Engineer: This site mixes greasy methionine, leucine and isoleucine side chains with charged lysines, so a binder has to cover nonpolar surface while accommodating the charges beside it. The target is a putative myelin P2 protein from Stichopus japonicus, and the binder is a 76-residue minibinder with three helices.

Target: MAVNQYVGSWTHEKSEGLDEFLKAMGVGSIKRKMATTVNPSFRVELDGNKIVIHQKLLMKAKRTVFEFDVERTDQNPLDGKDVQVTETMDGEHWNTKCSNGVTMARSIVDGKLIVKQTFEGVTFQRTFVKAK

Starting binder: MSAENPAEYVEYLFHTDIEGFSDERKLEFFKTAIENLERMIEFLEEIGDEETAEKIRKLKGIFEEALEEQERKMRA

Predicted complex (target, then binder):
């Protein structure tokens, strides 16, 4: 199963373009500095037909449970407001579509997890390495 | 010590609409944030969580710079 390559714990290696992405989202300078100071980590597990993500972002732990192709309500990490989110697996690429116009594309390249996020044509990228 | 959970406080700071504040409210907000973050750093160091303490120290630095900038603007 294509999702199996994403299973495990992932630690942050680098981010590229985050400040420009947050500017496009309308985020002020103080919050942009805060966001670049704290980097996410996460763990992906399978539970039957459901995917479980344990994420740490801005030092806050969050647990998300979803099924591919099933829309869910989640919260925008920038302001805490509701967004509708659908996760899809297209071949080996794990894509996310949000009702606020944010999209995300995940792939495995040379054993590293590449996460790209796009809003209004502005893309930023994070790279993660697998932890034991 | 009466500090809130660090993760909850950092989230509160991140979600606050600081740009909407008056100049005086910004001063109060920055000063309060610095005080609370300092207390959190002291607690985290006391329990030996140096990794989290360093992250909070960096966040405190951001608010210290913001306070200095705000004070300069208001004295012009």

Analyst: Every structure and outcome here is a computer prediction, unconfirmed by experiment. Each variant is compared with the baseline, the best design so far.

Engineer: The binder's Ile62, on helix 3, rests against the target's Lys33 and Met34. What does Ile62Gly do?

Analyst: It is predicted to impair binding severely. Glycine only grazes Lys33, and the binder's His15 loses its hold on the target's Pro77 and Asp79. Removing the side chain probably uncovers nonpolar surface, and glycine may also loosen the helix.

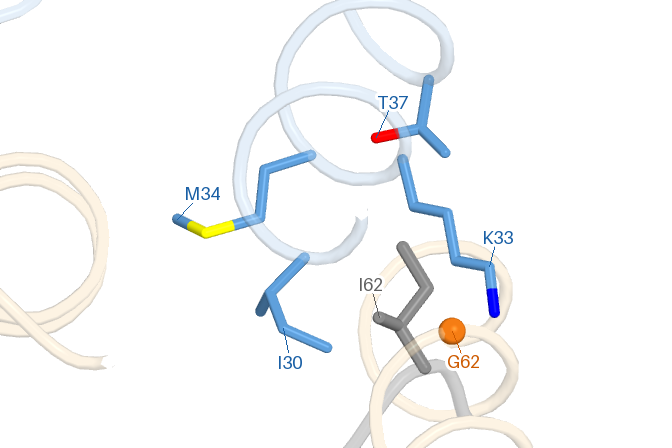
Ile62Gly near the target's Lys33 and Met34, with the old side chain gray, the new one orange and target residues blue. Dashes in these pictures mark polar contacts in a single prediction; only those that persist from model to model count as bonds in the text.

Engineer: On binder helix 1, Val10 touches the target's Leu58. How does Val10Trp fare?

Analyst: Predicted binding is about the same. Tryptophan keeps Leu58 and reaches the target's Met34 and Val38, so there seems to be room, but the added contact brings no clear gain. Valine stays.

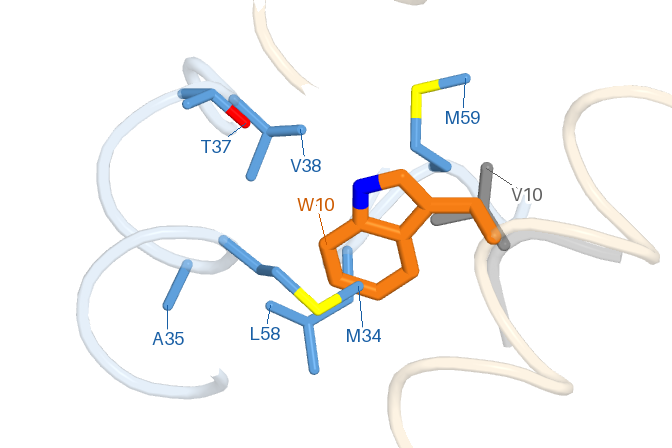
Val10Trp with the target's Met34, Val38 and Leu58.

Engineer: The binder's Lys55, on helix 3, only brushes the target's Thr37. What about Lys55Arg?

Analyst: This mutation is predicted to improve binding, and it joins the baseline. Arginine lies against the target's Leu58, perhaps because its longer side chain and flat end cover more surface. Elsewhere, binder residues Phe14, His15 and Met40 gain contact with the target's Val38, Gly80 and Met59, respectively. Other contacts drop away, so a shift in seating may contribute.

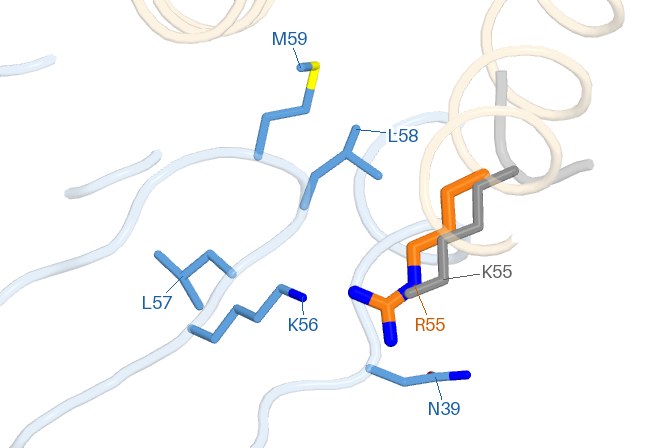
Lys55Arg with the target's Asn39, Leu58 and Met59.

Engineer: Glu19, in a binder loop, sits against the target's Gly28. And Glu19Asp?

Analyst: No real change in binding is predicted. The shorter acid hardly reaches Gly28, which suggests that contact contributes little. The baseline keeps glutamate.

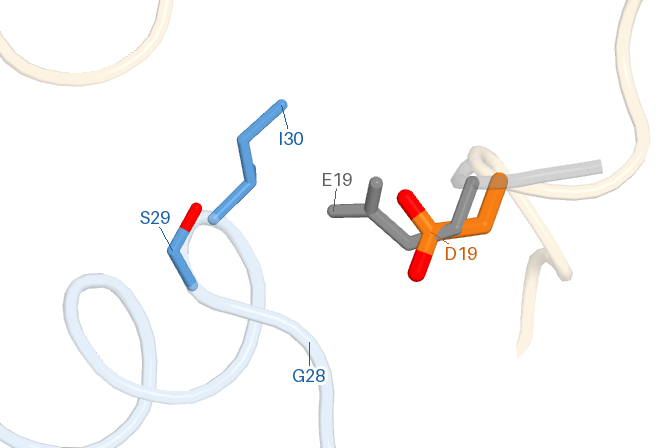
Glu19Asp beside the target's Gly28, Ser29 and Ile30.

Engineer: Glu51, on binder helix 3, has no lasting contact with the target. Does Glu51Asp matter?

Analyst: It leaves predicted binding level and is not kept. Aspartate preserves the charge and likewise finds no partner.

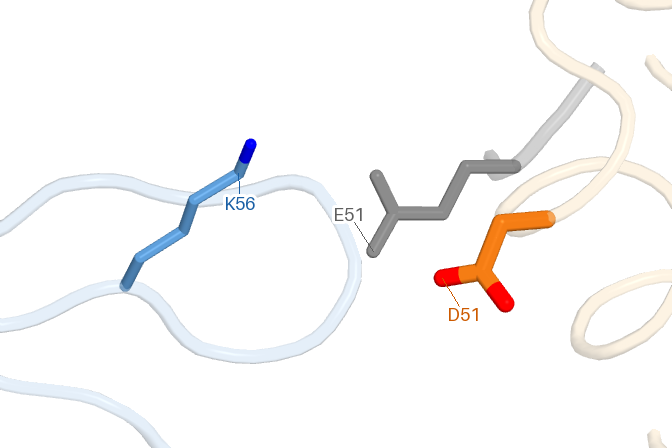
Glu51Asp with the target's Lys56.

Engineer: Glu11, on binder helix 1, lies along the target's Lys60 and forms a salt bridge with it. What happens with Glu11Ser?

Analyst: The swap is predicted to impair binding. Serine scarcely touches Lys60, and the binder's Arg55 comes away from the target's Leu58. A short, neutral side chain cannot supply the charge pairing, which likely helps position the binder.

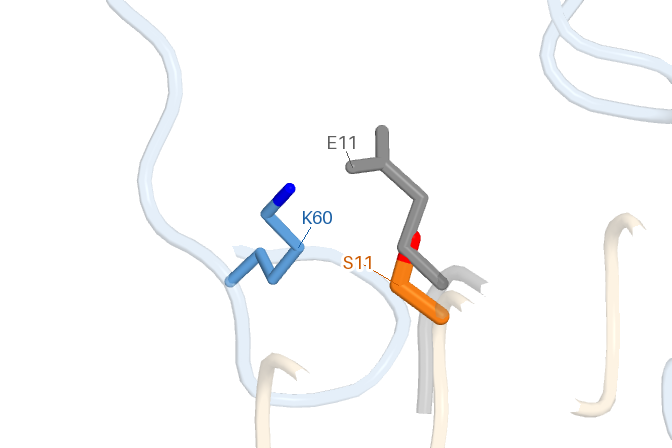
Glu11Ser with the target's Lys60.

Engineer: And Glu11Lys, in place of the same salt-bridging glutamate?

Analyst: That too is expected to impair binding. The new lysine sits close to the target's Lys60, so an attraction presumably becomes a repulsion. Glutamate stays.

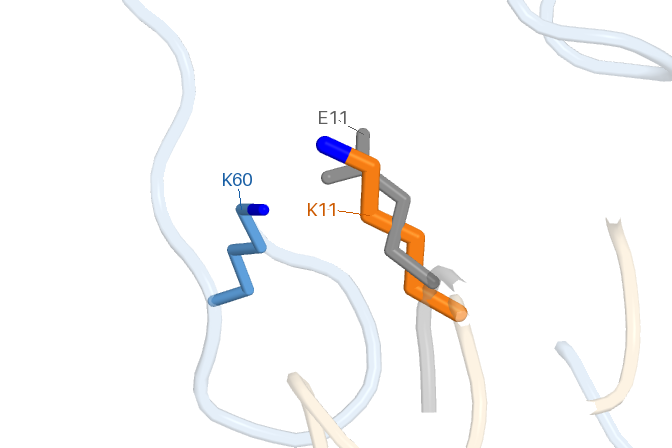
Glu11Lys with the target's Lys60.

Engineer: The binder's Leu59, on helix 3, contacts the target's Met34. What does Leu59Ile give?

Analyst: Binding is predicted to hold roughly steady. Isoleucine meets the target's Met34 and Val38 only lightly, while the binder's Phe14 and Lys58 pick up contacts that may compensate. Leucine remains.

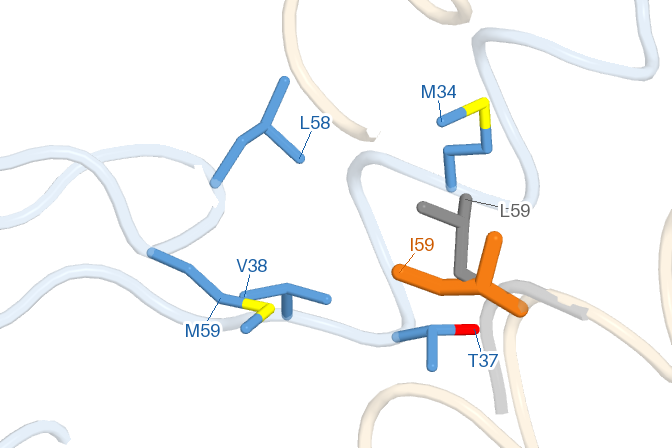
Leu59Ile with the target's Met34 and Val38.

Engineer: Phe30, on binder helix 2, leans on the target's Ile30. How about Phe30Gln?

Analyst: Glutamine there is predicted to impair binding, so it is dropped. It makes only glancing contact with Ile30, and a flexible polar amide is probably a poorer cover for isoleucine than an aromatic ring.

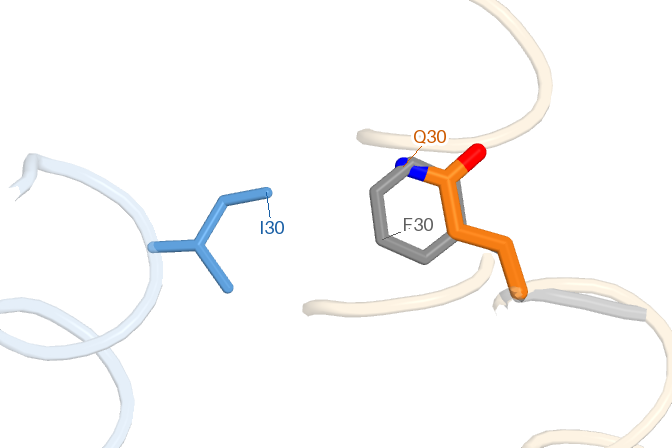
Phe30Gln with the target's Ile30.

Engineer: Back to the binder's Ile62, against the target's Lys33 and Met34. What about Ile62Leu?

Analyst: The prediction is that it sharply impairs binding. Leucine touches both residues, so the local contacts don't explain the loss. However, the binder's Phe14 loses its backbone hydrogen bond to the target's Lys31, and its Pro6 leaves the target's Met59. With glycine also faring badly, I infer that isoleucine's particular shape helps seat the binder.

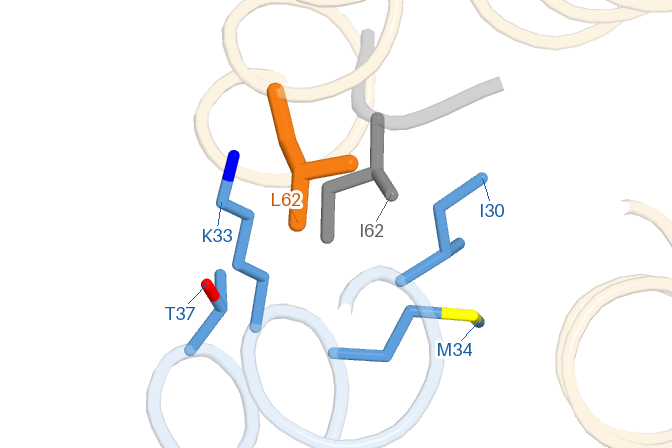
Ile62Leu with the target's Lys33 and Met34.

Engineer: The binder's Glu11 still pairs with the target's Lys60. How does Glu11Arg compare?

Analyst: It is predicted to impair binding heavily. Arginine makes little contact with Lys60, and the salt bridge is gone. Serine, lysine and arginine all point to a need for negative charge, though the contacts don't show why arginine costs most.

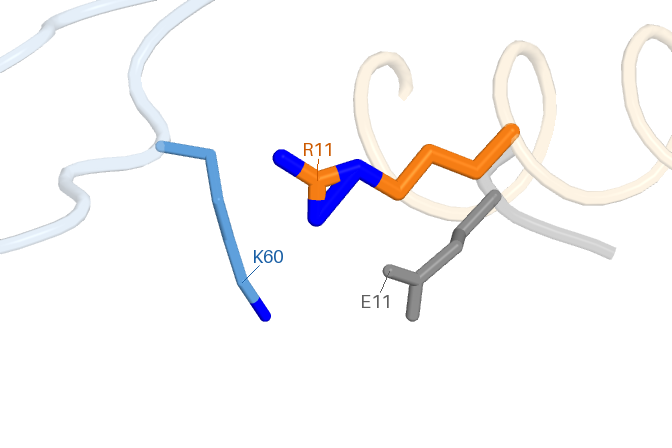
Glu11Arg with the target's Lys60.

Engineer: Met40, on binder helix 2, touches the target's Met59. What follows from Met40Ala?

Analyst: Alanine is predicted to improve binding, so the baseline now carries Met40Ala alongside Lys55Arg. It hardly touches Met59, but the target's Lys56 gains a salt bridge from the binder's Asp49 and a hydrogen bond from its Thr52. The binder's Phe14 also reaches the target's Leu58. Removing bulk may let the binder settle where those contacts can form.

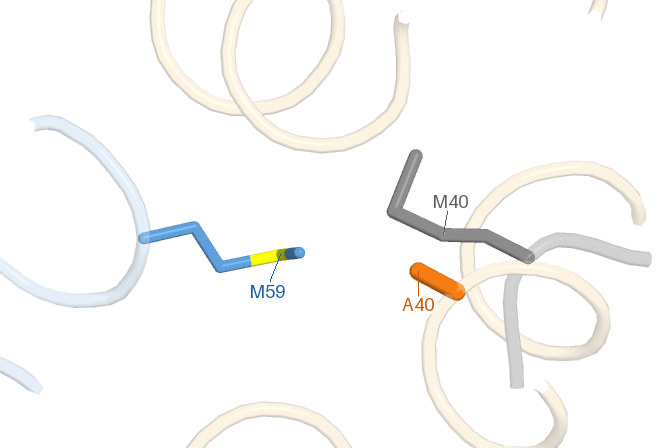
Met40Ala with the target's Met59.

Engineer: The binder's Ile56, on helix 3, contacts the target's Leu58 and Met59. And Ile56Val?

Analyst: The computed effect on binding is negligible. Valine retains both contacts, so the extra carbon seems dispensable. The baseline is unchanged.

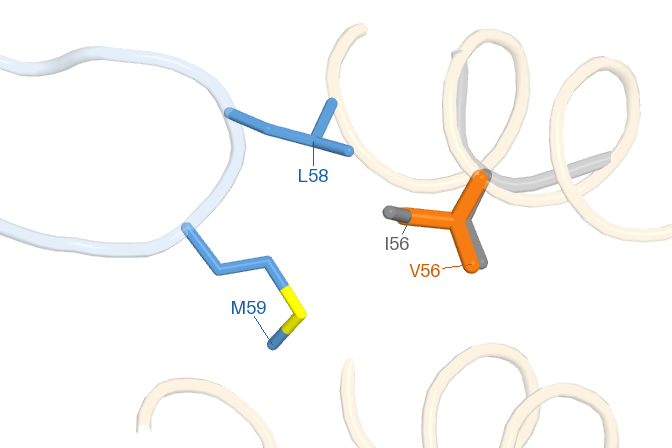
Ile56Val with the target's Leu58 and Met59.

Engineer: The binder's Val10 still rests on the target's Leu58. What does Val10Gly do?

Analyst: It is predicted to impair binding by a wide margin. Glycine just skims the target's Leu58 and Met59, and the binder's Glu11 loses its salt bridge to Lys60. Since tryptophan is tolerated on the starting design, this position seems to need nonpolar bulk more than an exact shape. Glycine may weaken the helix too.

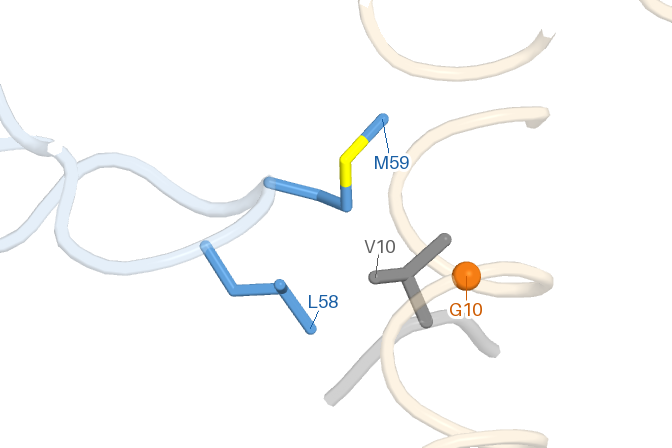
Val10Gly with the target's Leu58 and Met59.

Engineer: In this baseline, the binder's Glu19 lightly brushes the target's Gly28, Ser29 and Ile30. What does Glu19Asp do here?

Analyst: Again, predicted binding barely moves. Aspartate keeps only a faint touch on Gly28, consistent with a peripheral position, and is not adopted.

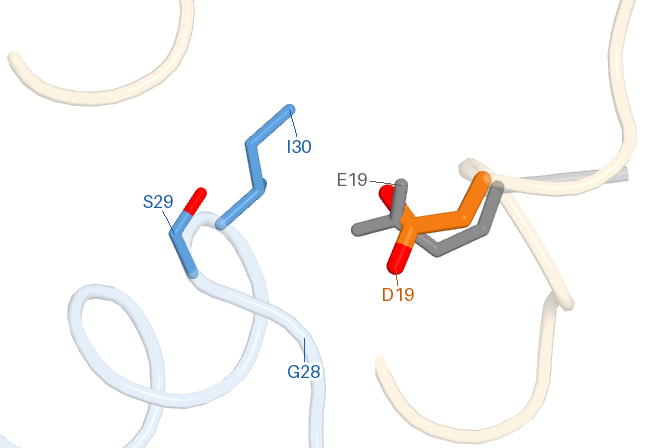
Glu19Asp beside the target's Gly28, Ser29 and Ile30.

Engineer: And Glu51Asp on this baseline, where the binder's Glu51 still has no steady partner?

Analyst: It makes no appreciable difference to predicted binding. Neither acid engages the target, so length presumably matters little. Glutamate stays.

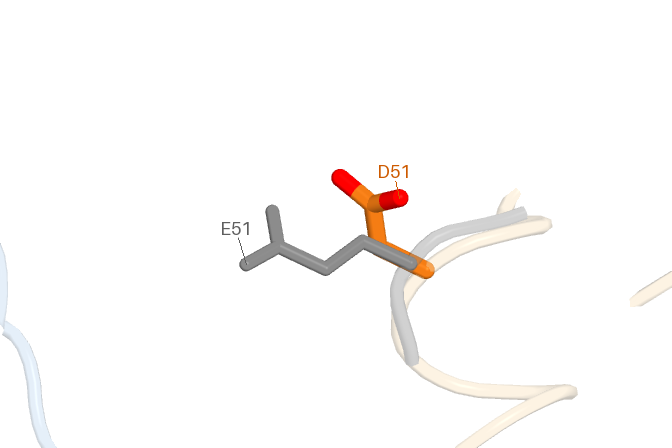
Glu51Asp, with no target residue close enough to draw.

Engineer: Arg75, near the binder's C-terminus, makes no stable target contact. What about Arg75Ala?

Analyst: Binding is expected to stay much as it is. Alanine is also clear of the target, and although the binder's Val10 slips off Leu58, there is no evident cost. The mutation is not kept.

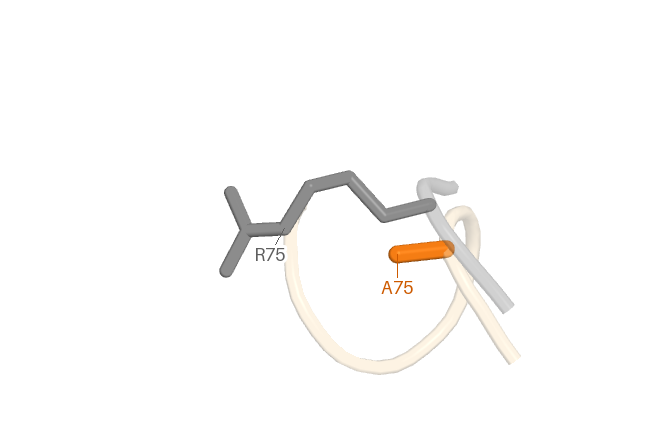
Arg75Ala, with no target residue close enough to draw.

Engineer: Arg72, on binder helix 3, also lacks a steady target contact. How does Arg72Ala fare?

Analyst: Predicted binding is essentially unchanged, and arginine stays. Alanine makes no contact either, so this position probably lies outside the interface.

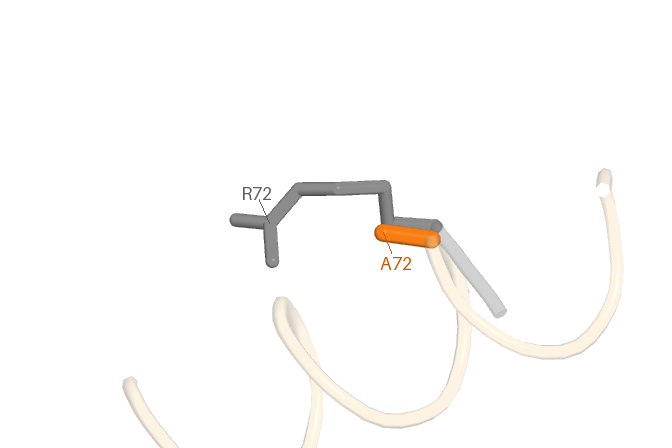
Arg72Ala, with no target residue close enough to draw.

Engineer: Which design comes out best?

Analyst: The one carrying Lys55Arg and Met40Ala. It is predicted to bind better than the starting design, and its interface is modelled with confidence.

Best binder: MSAENPAEYVEYLFHTDIEGFSDERKLEFFKTAIENLERAIEFLEEIGDEETAERIRKLKGIFEEALEEQERKMRA

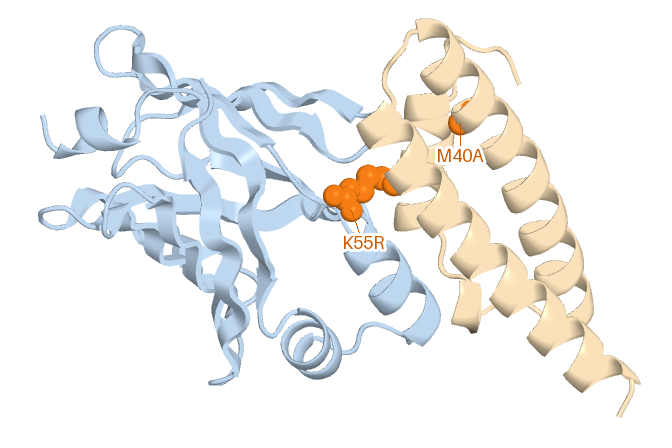
The final complex, with the target pale blue, the binder pale orange and the side chains that differ from the start as orange spheres.

Engineer: So what does this target want from a binder?

Analyst: The predictions favor nonpolar cover for its greasy patches, with acids facing Lys56 and Lys60. On the binder, that means isoleucine at 62 against the target's Lys33 and Met34, a ring like Phe30 against Ile30, and a hydrophobic side chain at 10 against Leu58. Binder position 11 favors glutamate for the target's Lys60. Arginine at 55 reaches the target's Leu58, and a small residue at 40 appears to let the binder's Asp49 and Thr52 engage Lys56.

The binder's Phe14, His15 and Thr16 also hydrogen-bond to the target at Lys31 or Pro77, though no variant tests them directly. Binder positions 56 and 59 tolerate the similar hydrophobic residues tried, while 19, 51, 72 and 75 appear to matter little. The predictions argue against glycine at 10 or 62, leucine at 62, glutamine at 30, and serine or a positive charge at 11.